# Tuning a nanobody against a Sutterella winged helix protein

The target is a winged helix-turn-helix domain-containing protein from Sutterella, possibly just one domain of it.

Target sequence: MVDSRPIHLTGTEFKVLATLMRHKDKVLSHEYLLRTVWGPEYVGETHYVRVVIARLRQKLKEVGFNAELIRAVSGIGYVMETAVAKGEPIS

Starting nanobody: QVQLVESGGGLVQAGGSLRLSCTASGYPIRYFDLAWYRQAPGKERELVAAIDRDGDTDYADSVKGRFTISRDNTKNTVSLQMDSLKPEDTAVYYCNALLFNRRSFTIQRFWGQGTQVTVSS

Co-folded model of the target and the binder:
């Protein structure tokens, strides 16, 4: 049974996700994500990261991926944690 | 169209071993992150083992040291060697593939039909 349609990401969403996946289990700061994905002129605009992460979590949930694998580290940034270590449930 | 077909399930005594295999068709598995999940009656489906495109593996704590995931990109297969089986390993085991396509900015997930593993005490 084919049980998933492709879930489309914006270019920004894709770049954030790819960056987090490249650095699994490493906390990536808001500033690093902003500089890497948006550019240095966006440094300080942390709400852009928050919005994109929220949308990523929602879209990943639609594919049955555990959205909690992307965890916020308060005041610092985000980390993509290894799914198996978190005991990922699926629906 | 990608299809995943599991095999190798069955009935085994506690302490025994089984090897599950999952064969993909329709796309080369070298592009996928692969995993095995399991679902026992009345429980949520849980991740058991994962192997990414680079061959890096990870395991649920409950199976570490007993289960080994592997992939063979030339045979288009992913396998789960299950040793020292316990009755609590009884479940339907599902092959899972995740395609992260950087050309189309898409994520797509594929599931097999599942194979029953029953471990008797």
């Amino acid at each position: 049974m084919v049980d998933s349609r492709p879930i489309h990401l914006t270019g920004t969403e894709f770049k954030v996700l790819a960056t987090l996946m490249r650095h699994k289990d490493k906390v990536l700061s808001h500033e690093y994500l902003l500089r890497t994905v948006w550019g240095p002129e966006y440094v300080g605009e942390t709400h852009y990261v928050r919005v994109v992460i929220a949308r990523l979590r929602q879209k990943l949930k639609e594919v049955g991926f555990n959205a909690e694998l992307i965890r916020a580290v308060s005041g610092i940034g985000y980390v993509m944690e290894t799914a198996v270590a978190k005991g990922e449930p699926i629906s | 169209q990608v299809q995943l077909v599991e095999s190798g399930g069955g009935l085994v005594q506690a302490g025994g071993s089984l090897r599950l295999s999952c064969t993909a068709s329709g796309y080369p598995i070298r592009y996928f992150d692969l995993a095995w999940y399991r679902q026992a009656p009345g429980k949520e489906r849980e991740l058991v083992a994962a192997i990414d495109r680079d061959g890096d593996t990870d395991y649920a704590d409950s199976v570490k040291g007993r289960f080994t995931i592997s992939r063979d990109n030339t045979k288009n297969t992913v396998s789960l060697q299950m040793d020292s089986l316990k009755p609590e390993d009884t479940a339907v085991y599902y092959c899972n593939a995740l395609l992260f396509n950087r050309r189309s900015f898409t994520i797509q997930r594929f599931w097999g039909q599942g194979t029953q593993v029953t471990v008797s005490s």

The nanobody's third binding loop, CDR3, runs along the target's N-terminal stretch, making backbone hydrogen bonds to target Ile7 and Leu9 and reaching a helix bearing Phe14, Leu17 and Met21. CDR2 and the framework meet the target's C-terminal tail. Numbering is sequential along each chain, not by an antibody scheme.

All structures and binding effects here are computed, not measured. Each variant is built from and compared with the incumbent, the best design so far. Swapped residues are always the binder's, and the residues they contact are the target's.

## 1. Position 105

What happens with tryptophan in place of CDR3's Phe105, which lies against target Gly11 and Phe14 and shares a backbone hydrogen bond with Leu9?

Prediction: The swap is predicted to weaken binding. The complex cannot be modelled reliably, so no contacts explain why the larger ring fares worse here.

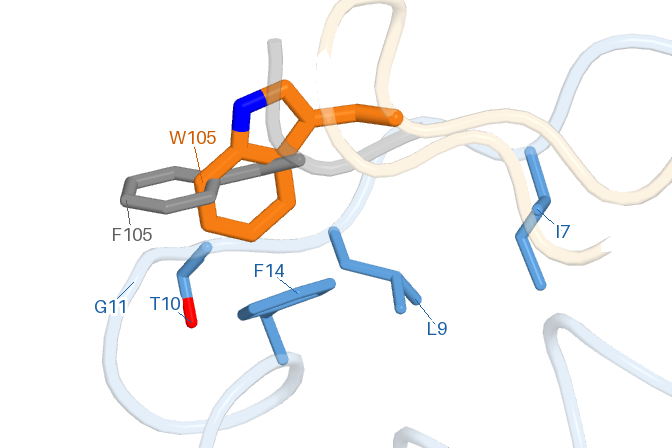
Tryptophan (orange) in place of Phe105 (gray), with target Leu9, Gly11 and Phe14 (blue). Each close-up shows one of several predicted models, with close polar atoms joined by dashes; the description keeps to bonds found in a majority of the models.

## 2. Position 109

How does leucine do in place of CDR3's Arg109, which hydrogen-bonds to target Ser4 and Gly64 and rests on Phe65?

Prediction: A weaker binder is expected, with no dependable pose. Leucine's side chain cannot donate hydrogen bonds, which may matter beside the Gly64 backbone.

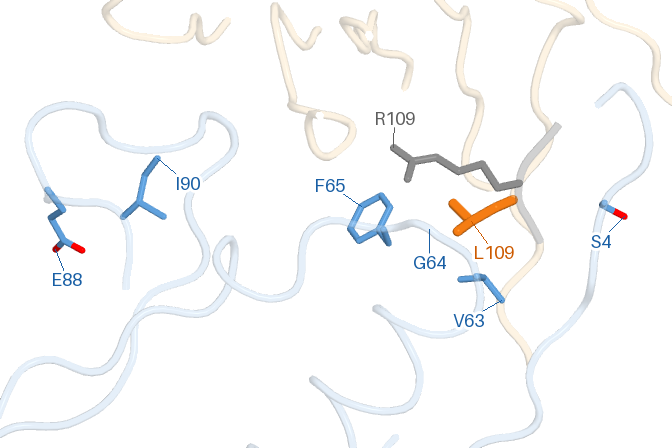
Leucine in place of Arg109, near target Ser4, Gly64 and Phe65.

## 3. Position 108

CDR3's Gln108 hydrogen-bonds to the target's Ser4 backbone and touches Pro6. What does isoleucine in its place do?

Prediction: This variant is inferior by the score, and its placement is uncertain. Losing the amide that bonds to Ser4 is a plausible cause.

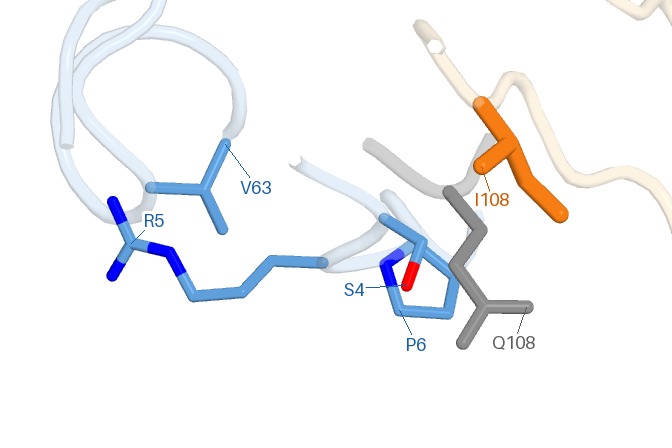
Isoleucine in place of Gln108, near target Ser4 and Pro6.

## 4. Positions 105, 108 and 109

What about asparagine in place of Phe105 and leucine in place of both Gln108 and Arg109, residues that meet target Phe14, Pro6 and Phe65 respectively?

Prediction: Together they are predicted to weaken binding, and no clear pose emerges. An aromatic ring and two hydrogen-bonding side chains go at once, so the blame cannot be divided.

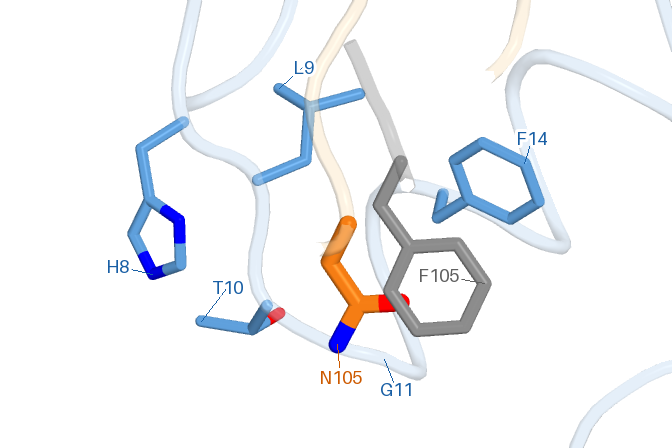
Asparagine in place of Phe105, near target Gly11 and Phe14.

## 5. Positions 101 and 108

Suppose aspartate goes in place of CDR3's Asn101, which grazes target Phe14, and glutamate in place of Gln108, the partner of Ser4?

Prediction: The pair is expected to give a weaker binder, with its docking unresolved. Charged glutamate cannot donate a hydrogen bond as glutamine does, though either acid could be responsible.

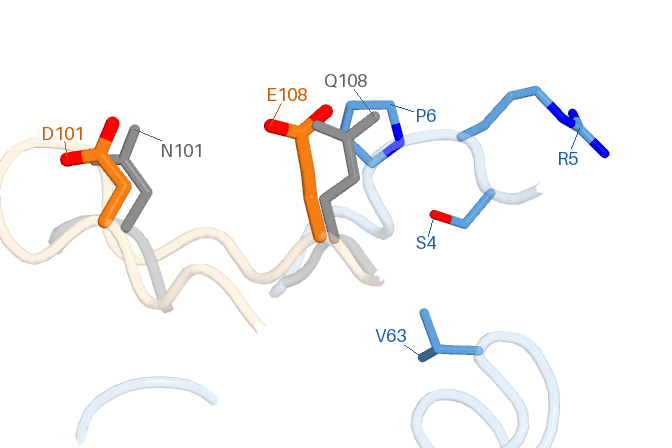
Glutamate in place of Gln108 and aspartate in place of Asn101, overlaid on the incumbent's pose near target Ser4 and Pro6.

## 6. Positions 58 and 107

CDR2's Asp58 touches target Thr82 and Val84, while CDR3's Ile107 bonds to the Ile7 backbone and contacts Leu9, Leu17 and Val63. What follows from arginine in place of Asp58 and proline in place of Ile107?

Prediction: The result is inferior by the score and lacks a trustworthy pose. Proline has no backbone NH and may disrupt the pairing with Ile7, but arginine's share is unknown.

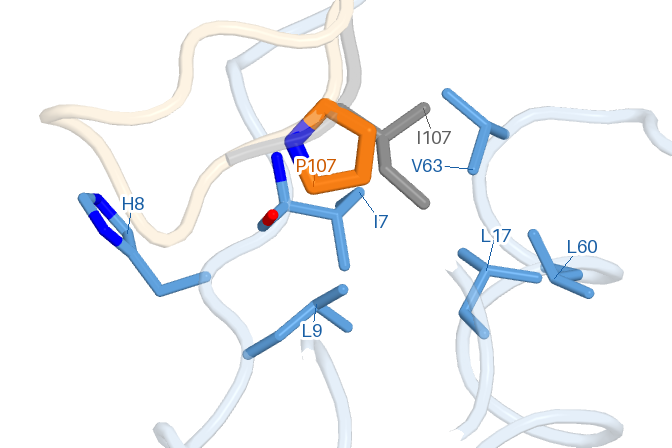
Proline in place of Ile107, overlaid on the incumbent's pose near target Ile7, Leu17 and Val63.

## 7. Position 101

What does serine do in place of Asn101, which only brushes target Phe14?

Prediction: Computed binding is essentially unchanged, and the incumbent stays. Serine makes equally little contact, so these small polar residues appear interchangeable.

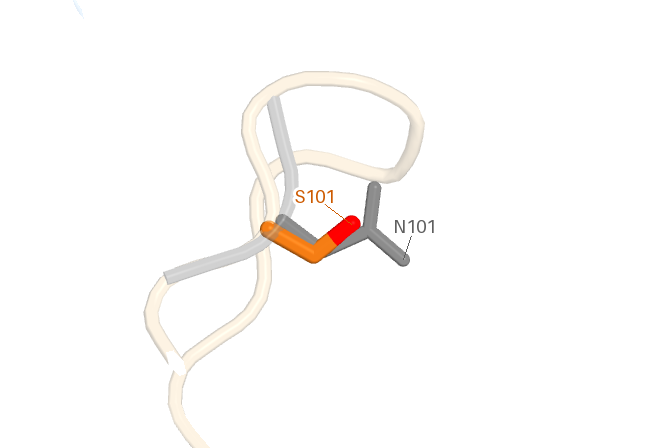
Serine in place of Asn101, with no target residue close enough to draw.

## 8. Positions 33, 98 and 105

CDR1's Asp33 skims target Met21, CDR3's Leu98 rests on Phe65, and Phe105 meets Phe14. What if methionine, arginine and aspartate take their respective places?

Prediction: These swaps are predicted to weaken binding, leaving no credible pose. Two put charges against aromatic surfaces, a likely cost, though none is tested alone.

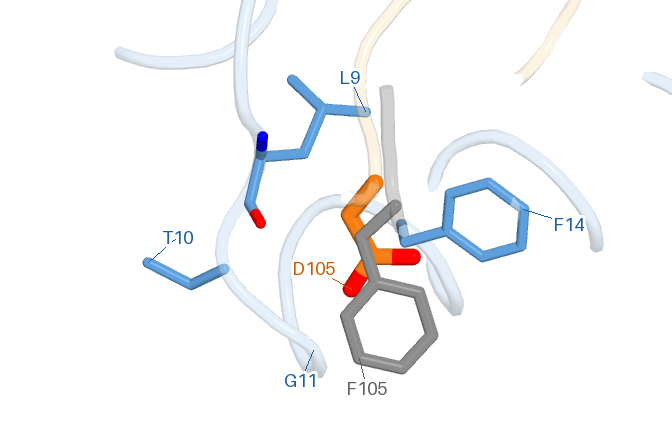
Aspartate in place of Phe105, overlaid on the incumbent's pose near target Gly11 and Phe14.

## 9. Positions 105 and 110

How about valine in place of Phe105, beside target Gly11 and Phe14, with tyrosine in place of CDR3's Phe110, which hardly reaches Asp3?

Prediction: Expect a weaker binder, whose position is uncertain. Valine may cover too little of the target's helix, although tyrosine could also contribute.

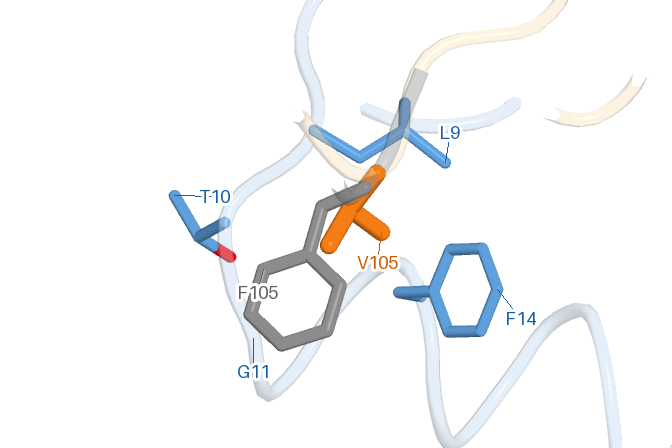
Valine in place of Phe105, overlaid on the incumbent's pose near target Gly11 and Phe14.

## 10. Positions 106, 107 and 109

CDR3's Thr106 lies along target Pro6, Ile7 and His8, Ile107 contacts Leu17 and Val63, and Arg109 bonds to Gly64. What comes of isoleucine, lysine and tyrosine in their respective places?

Prediction: The trio is inferior by the score and yields no reliable complex. Lysine's charge among hydrophobic residues is one suspect, and the loss of arginine another.

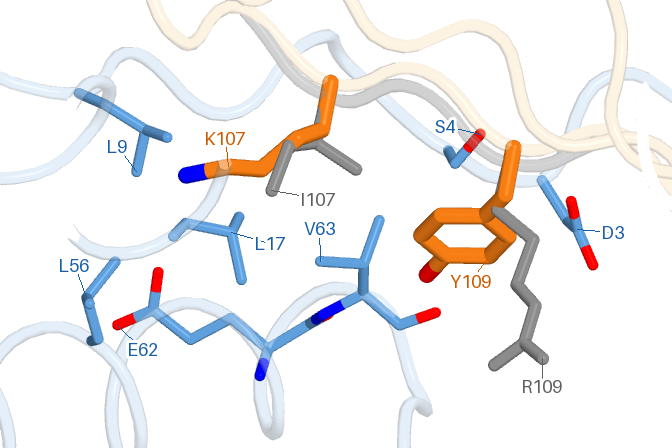
Lysine in place of Ile107 and tyrosine in place of Arg109, overlaid on the incumbent's pose near target Ser4, Leu17 and Val63.

## 11. Position 100

What happens with isoleucine in place of CDR3's Phe100, which sits against target Phe14, Leu17 and Met21?

Prediction: The swap is predicted to strengthen binding, and this variant becomes the incumbent. Ile100 keeps Phe14 and Met21 but loses Leu17. Binder Arg109 gains a hydrogen bond to the target's Val63 backbone, while binder Ile107 releases Leu9 and Leu17. A smaller side chain may let the loop settle differently, but the contacts give no clear explanation.

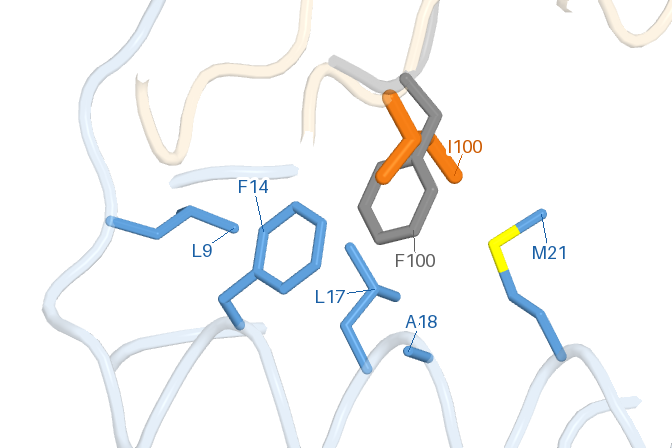
Isoleucine in place of Phe100, near target Phe14, Leu17 and Met21.

## 12. Positions 100, 101 and 105

Ile100 touches target Phe14 and Met21, Asn101 grazes Phe14, and Phe105 covers Gly11 and Phe14. How do leucine, serine and tryptophan fare in their respective places?

Prediction: A much stronger binder is expected, and all three swaps carry forward. Leu100 adds target Leu17 and Ala18, Trp105 adds Thr10 while keeping the Leu9 backbone bond, and binder Ile107 regains Leu9. Ser101 stays peripheral. Fuller coverage of the helix probably helps, but no single swap earns the credit. Tryptophan alone scored worse in the starting design, so its effect seems to depend on its neighbours.

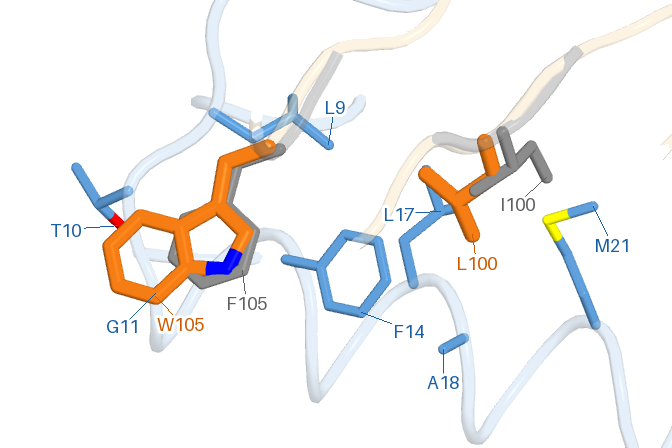
Tryptophan in place of Phe105 and leucine in place of Ile100, near target Thr10, Phe14, Leu17 and Ala18.

## 13. Positions 106 and 107

What about valine in place of Thr106, along target Pro6 to His8, and leucine in place of Ile107, now against Leu9 and Val63?

Prediction: The pair is superior by the score and joins the incumbent. Val106 keeps Pro6 and His8. Leu107 retains Val63 and the Ile7 backbone bond and trades Leu9 for Leu17 and Leu60, while binder Trp105 takes up packing against Leu9. Leucine may reach further into this hydrophobic patch, though valine could share the gain.

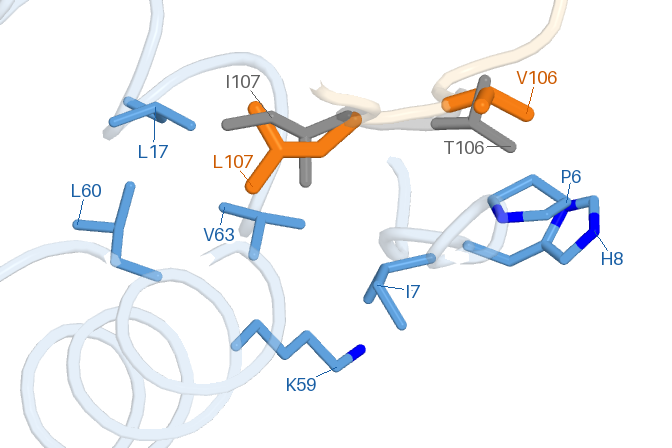
Leucine in place of Ile107 and valine in place of Thr106, near target Pro6, His8, Leu17 and Leu60.

## 14. Positions 52, 109 and 110

CDR2's Asp52 forms a salt bridge with target Lys24, Arg109 bonds to Ser4, Val63 and Gly64, and Phe110 contacts Asp3. What if leucine, lysine and methionine take their respective places?

Prediction: They are predicted to weaken binding greatly, and no convincing pose remains. Leucine cannot form the salt bridge, and lysine, though positive, may not reproduce arginine's spread of hydrogen bonds.

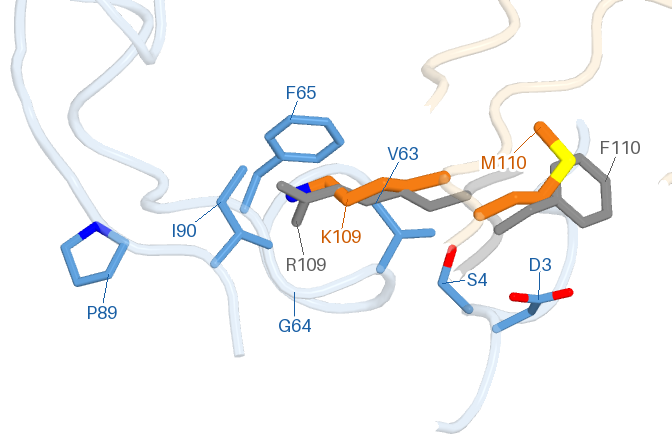
Lysine in place of Arg109 and methionine in place of Phe110, near target Asp3, Gly64 and Phe65.

## 15. Positions 106 and 109

How does threonine do in place of Val106, beside target Pro6 and His8, with serine in place of Arg109, which spans Val63 to Phe65?

Prediction: This variant is far inferior by the score. Ser109 still bonds to Ser4 and Val63 but loses the Gly64 bond and the packing on Val63 and Phe65. Thr106 trades His8 for Ile7, and binder Trp105 loses its Leu9 packing. Arginine's lost reach is the likelier cause, since threonine served in earlier incumbents.

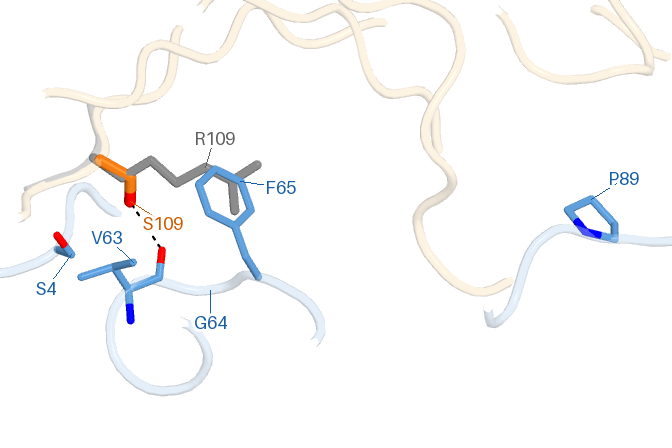
Serine in place of Arg109, near target Val63, Gly64 and Phe65.

## 16. Position 101

What does isoleucine do in place of Ser101, at the fringe of target Phe14?

Prediction: A much weaker binder is expected. Ile101 gains no real contact. Binder Leu107, Gln108 and framework Arg45 lose target Leu60, Arg5 and Met1 respectively, while binder Asp52 gains packing on Lys24. The bulkier, branched side chain may distort the loop.

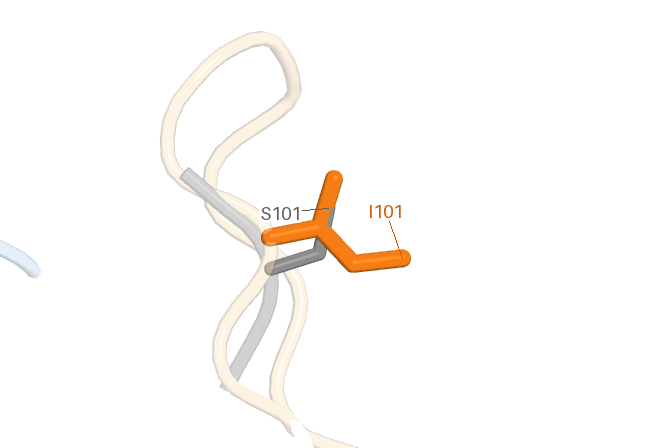
Isoleucine in place of Ser101, with no target residue close enough to draw.

## 17. Positions 52 and 104

Suppose alanine goes in place of both Asp52, paired with target Lys24, and CDR3's Ser104, which skims His8?

Prediction: The swaps are predicted to weaken binding. Ala52 has no lasting contact, Ala104 remains marginal, and binder Trp105 loses its Leu9 packing. The missing salt bridge is a likely cause, though not isolated.

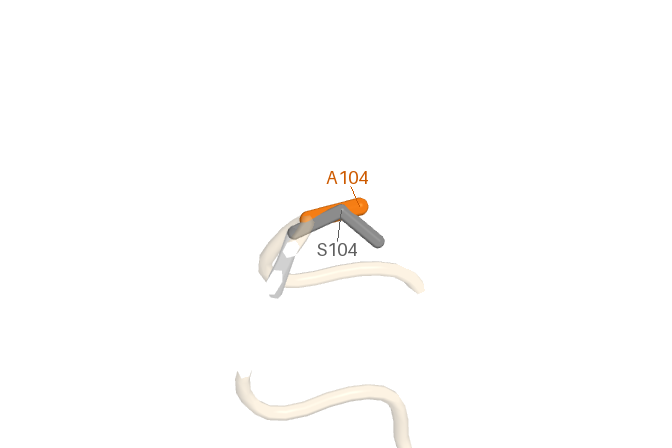
Alanine in place of Ser104, with no target residue close enough to draw.

## 18. Positions 58 and 110

Asp58 now hydrogen-bonds to target Thr82 and touches Val84, and Phe110 contacts Asp3. What follows from asparagine and leucine in their respective places?

Prediction: The variant is inferior by the score. Both keep their packing, but the Thr82 hydrogen bond disappears, as do binder Leu100's contact with Met21 and binder Arg109's bond to Val63. These small losses may add up.

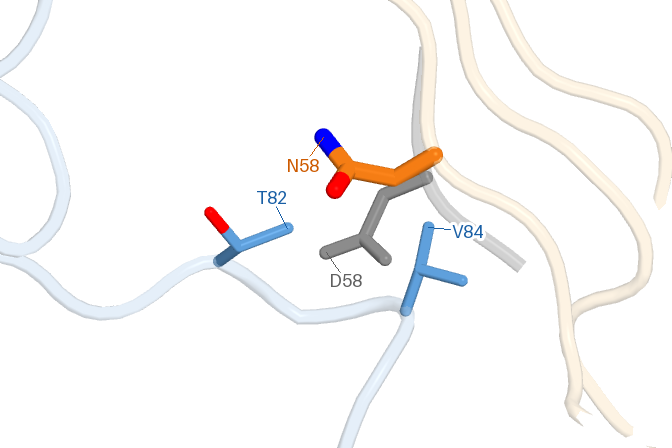
Asparagine in place of Asp58, near target Thr82 and Val84.

## What the target wants

Variant 13 is the best overall, carrying Leu100, Ser101, Trp105, Val106 and Leu107. Its interface is modelled with confidence, and it is expected to be a much stronger binder than the start.

Final sequence: QVQLVESGGGLVQAGGSLRLSCTASGYPIRYFDLAWYRQAPGKERELVAAIDRDGDTDYADSVKGRFTISRDNTKNTVSLQMDSLKPEDTAVYYCNALLLSRRSWVLQRFWGQGTQVTVSS

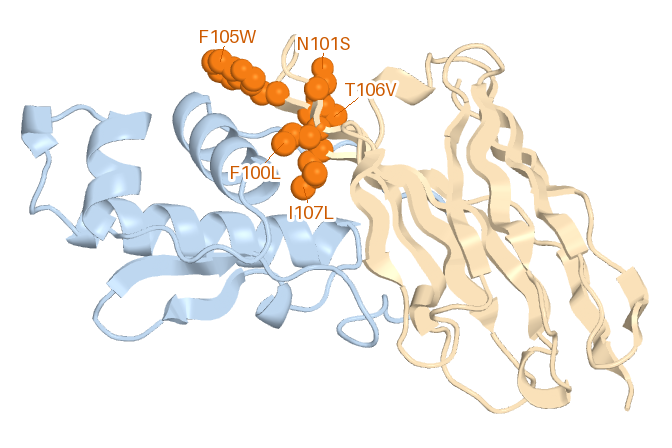
The final complex, with the target pale blue, the binder pale orange and the changed side chains as orange spheres.

The predictions favor a CDR3 that pairs its backbone with target Ser4, Ile7 and Leu9 while covering the neighbouring hydrophobic surface. Binder Leu100 suits the helix from Phe14 to Met21, and Leu107 suits Leu17, Leu60 and Val63. Position 105 does best with an aromatic ring over Gly11 and Phe14, with tryptophan favored only alongside Leu100 and Ser101. Val106 fits against Pro6 and His8.

Around this core, the predictions favor keeping binder Gln108 for target Ser4, Arg109 for Val63 to Phe65, Asp52 for Lys24 and Asp58 for Thr82, with a small, neutral polar residue at 101. They disfavor replacing Arg109, putting isoleucine at 101, and placing charges or proline in the hydrophobic core, though the evidence on charges, proline and the two aspartates comes only from combined swaps.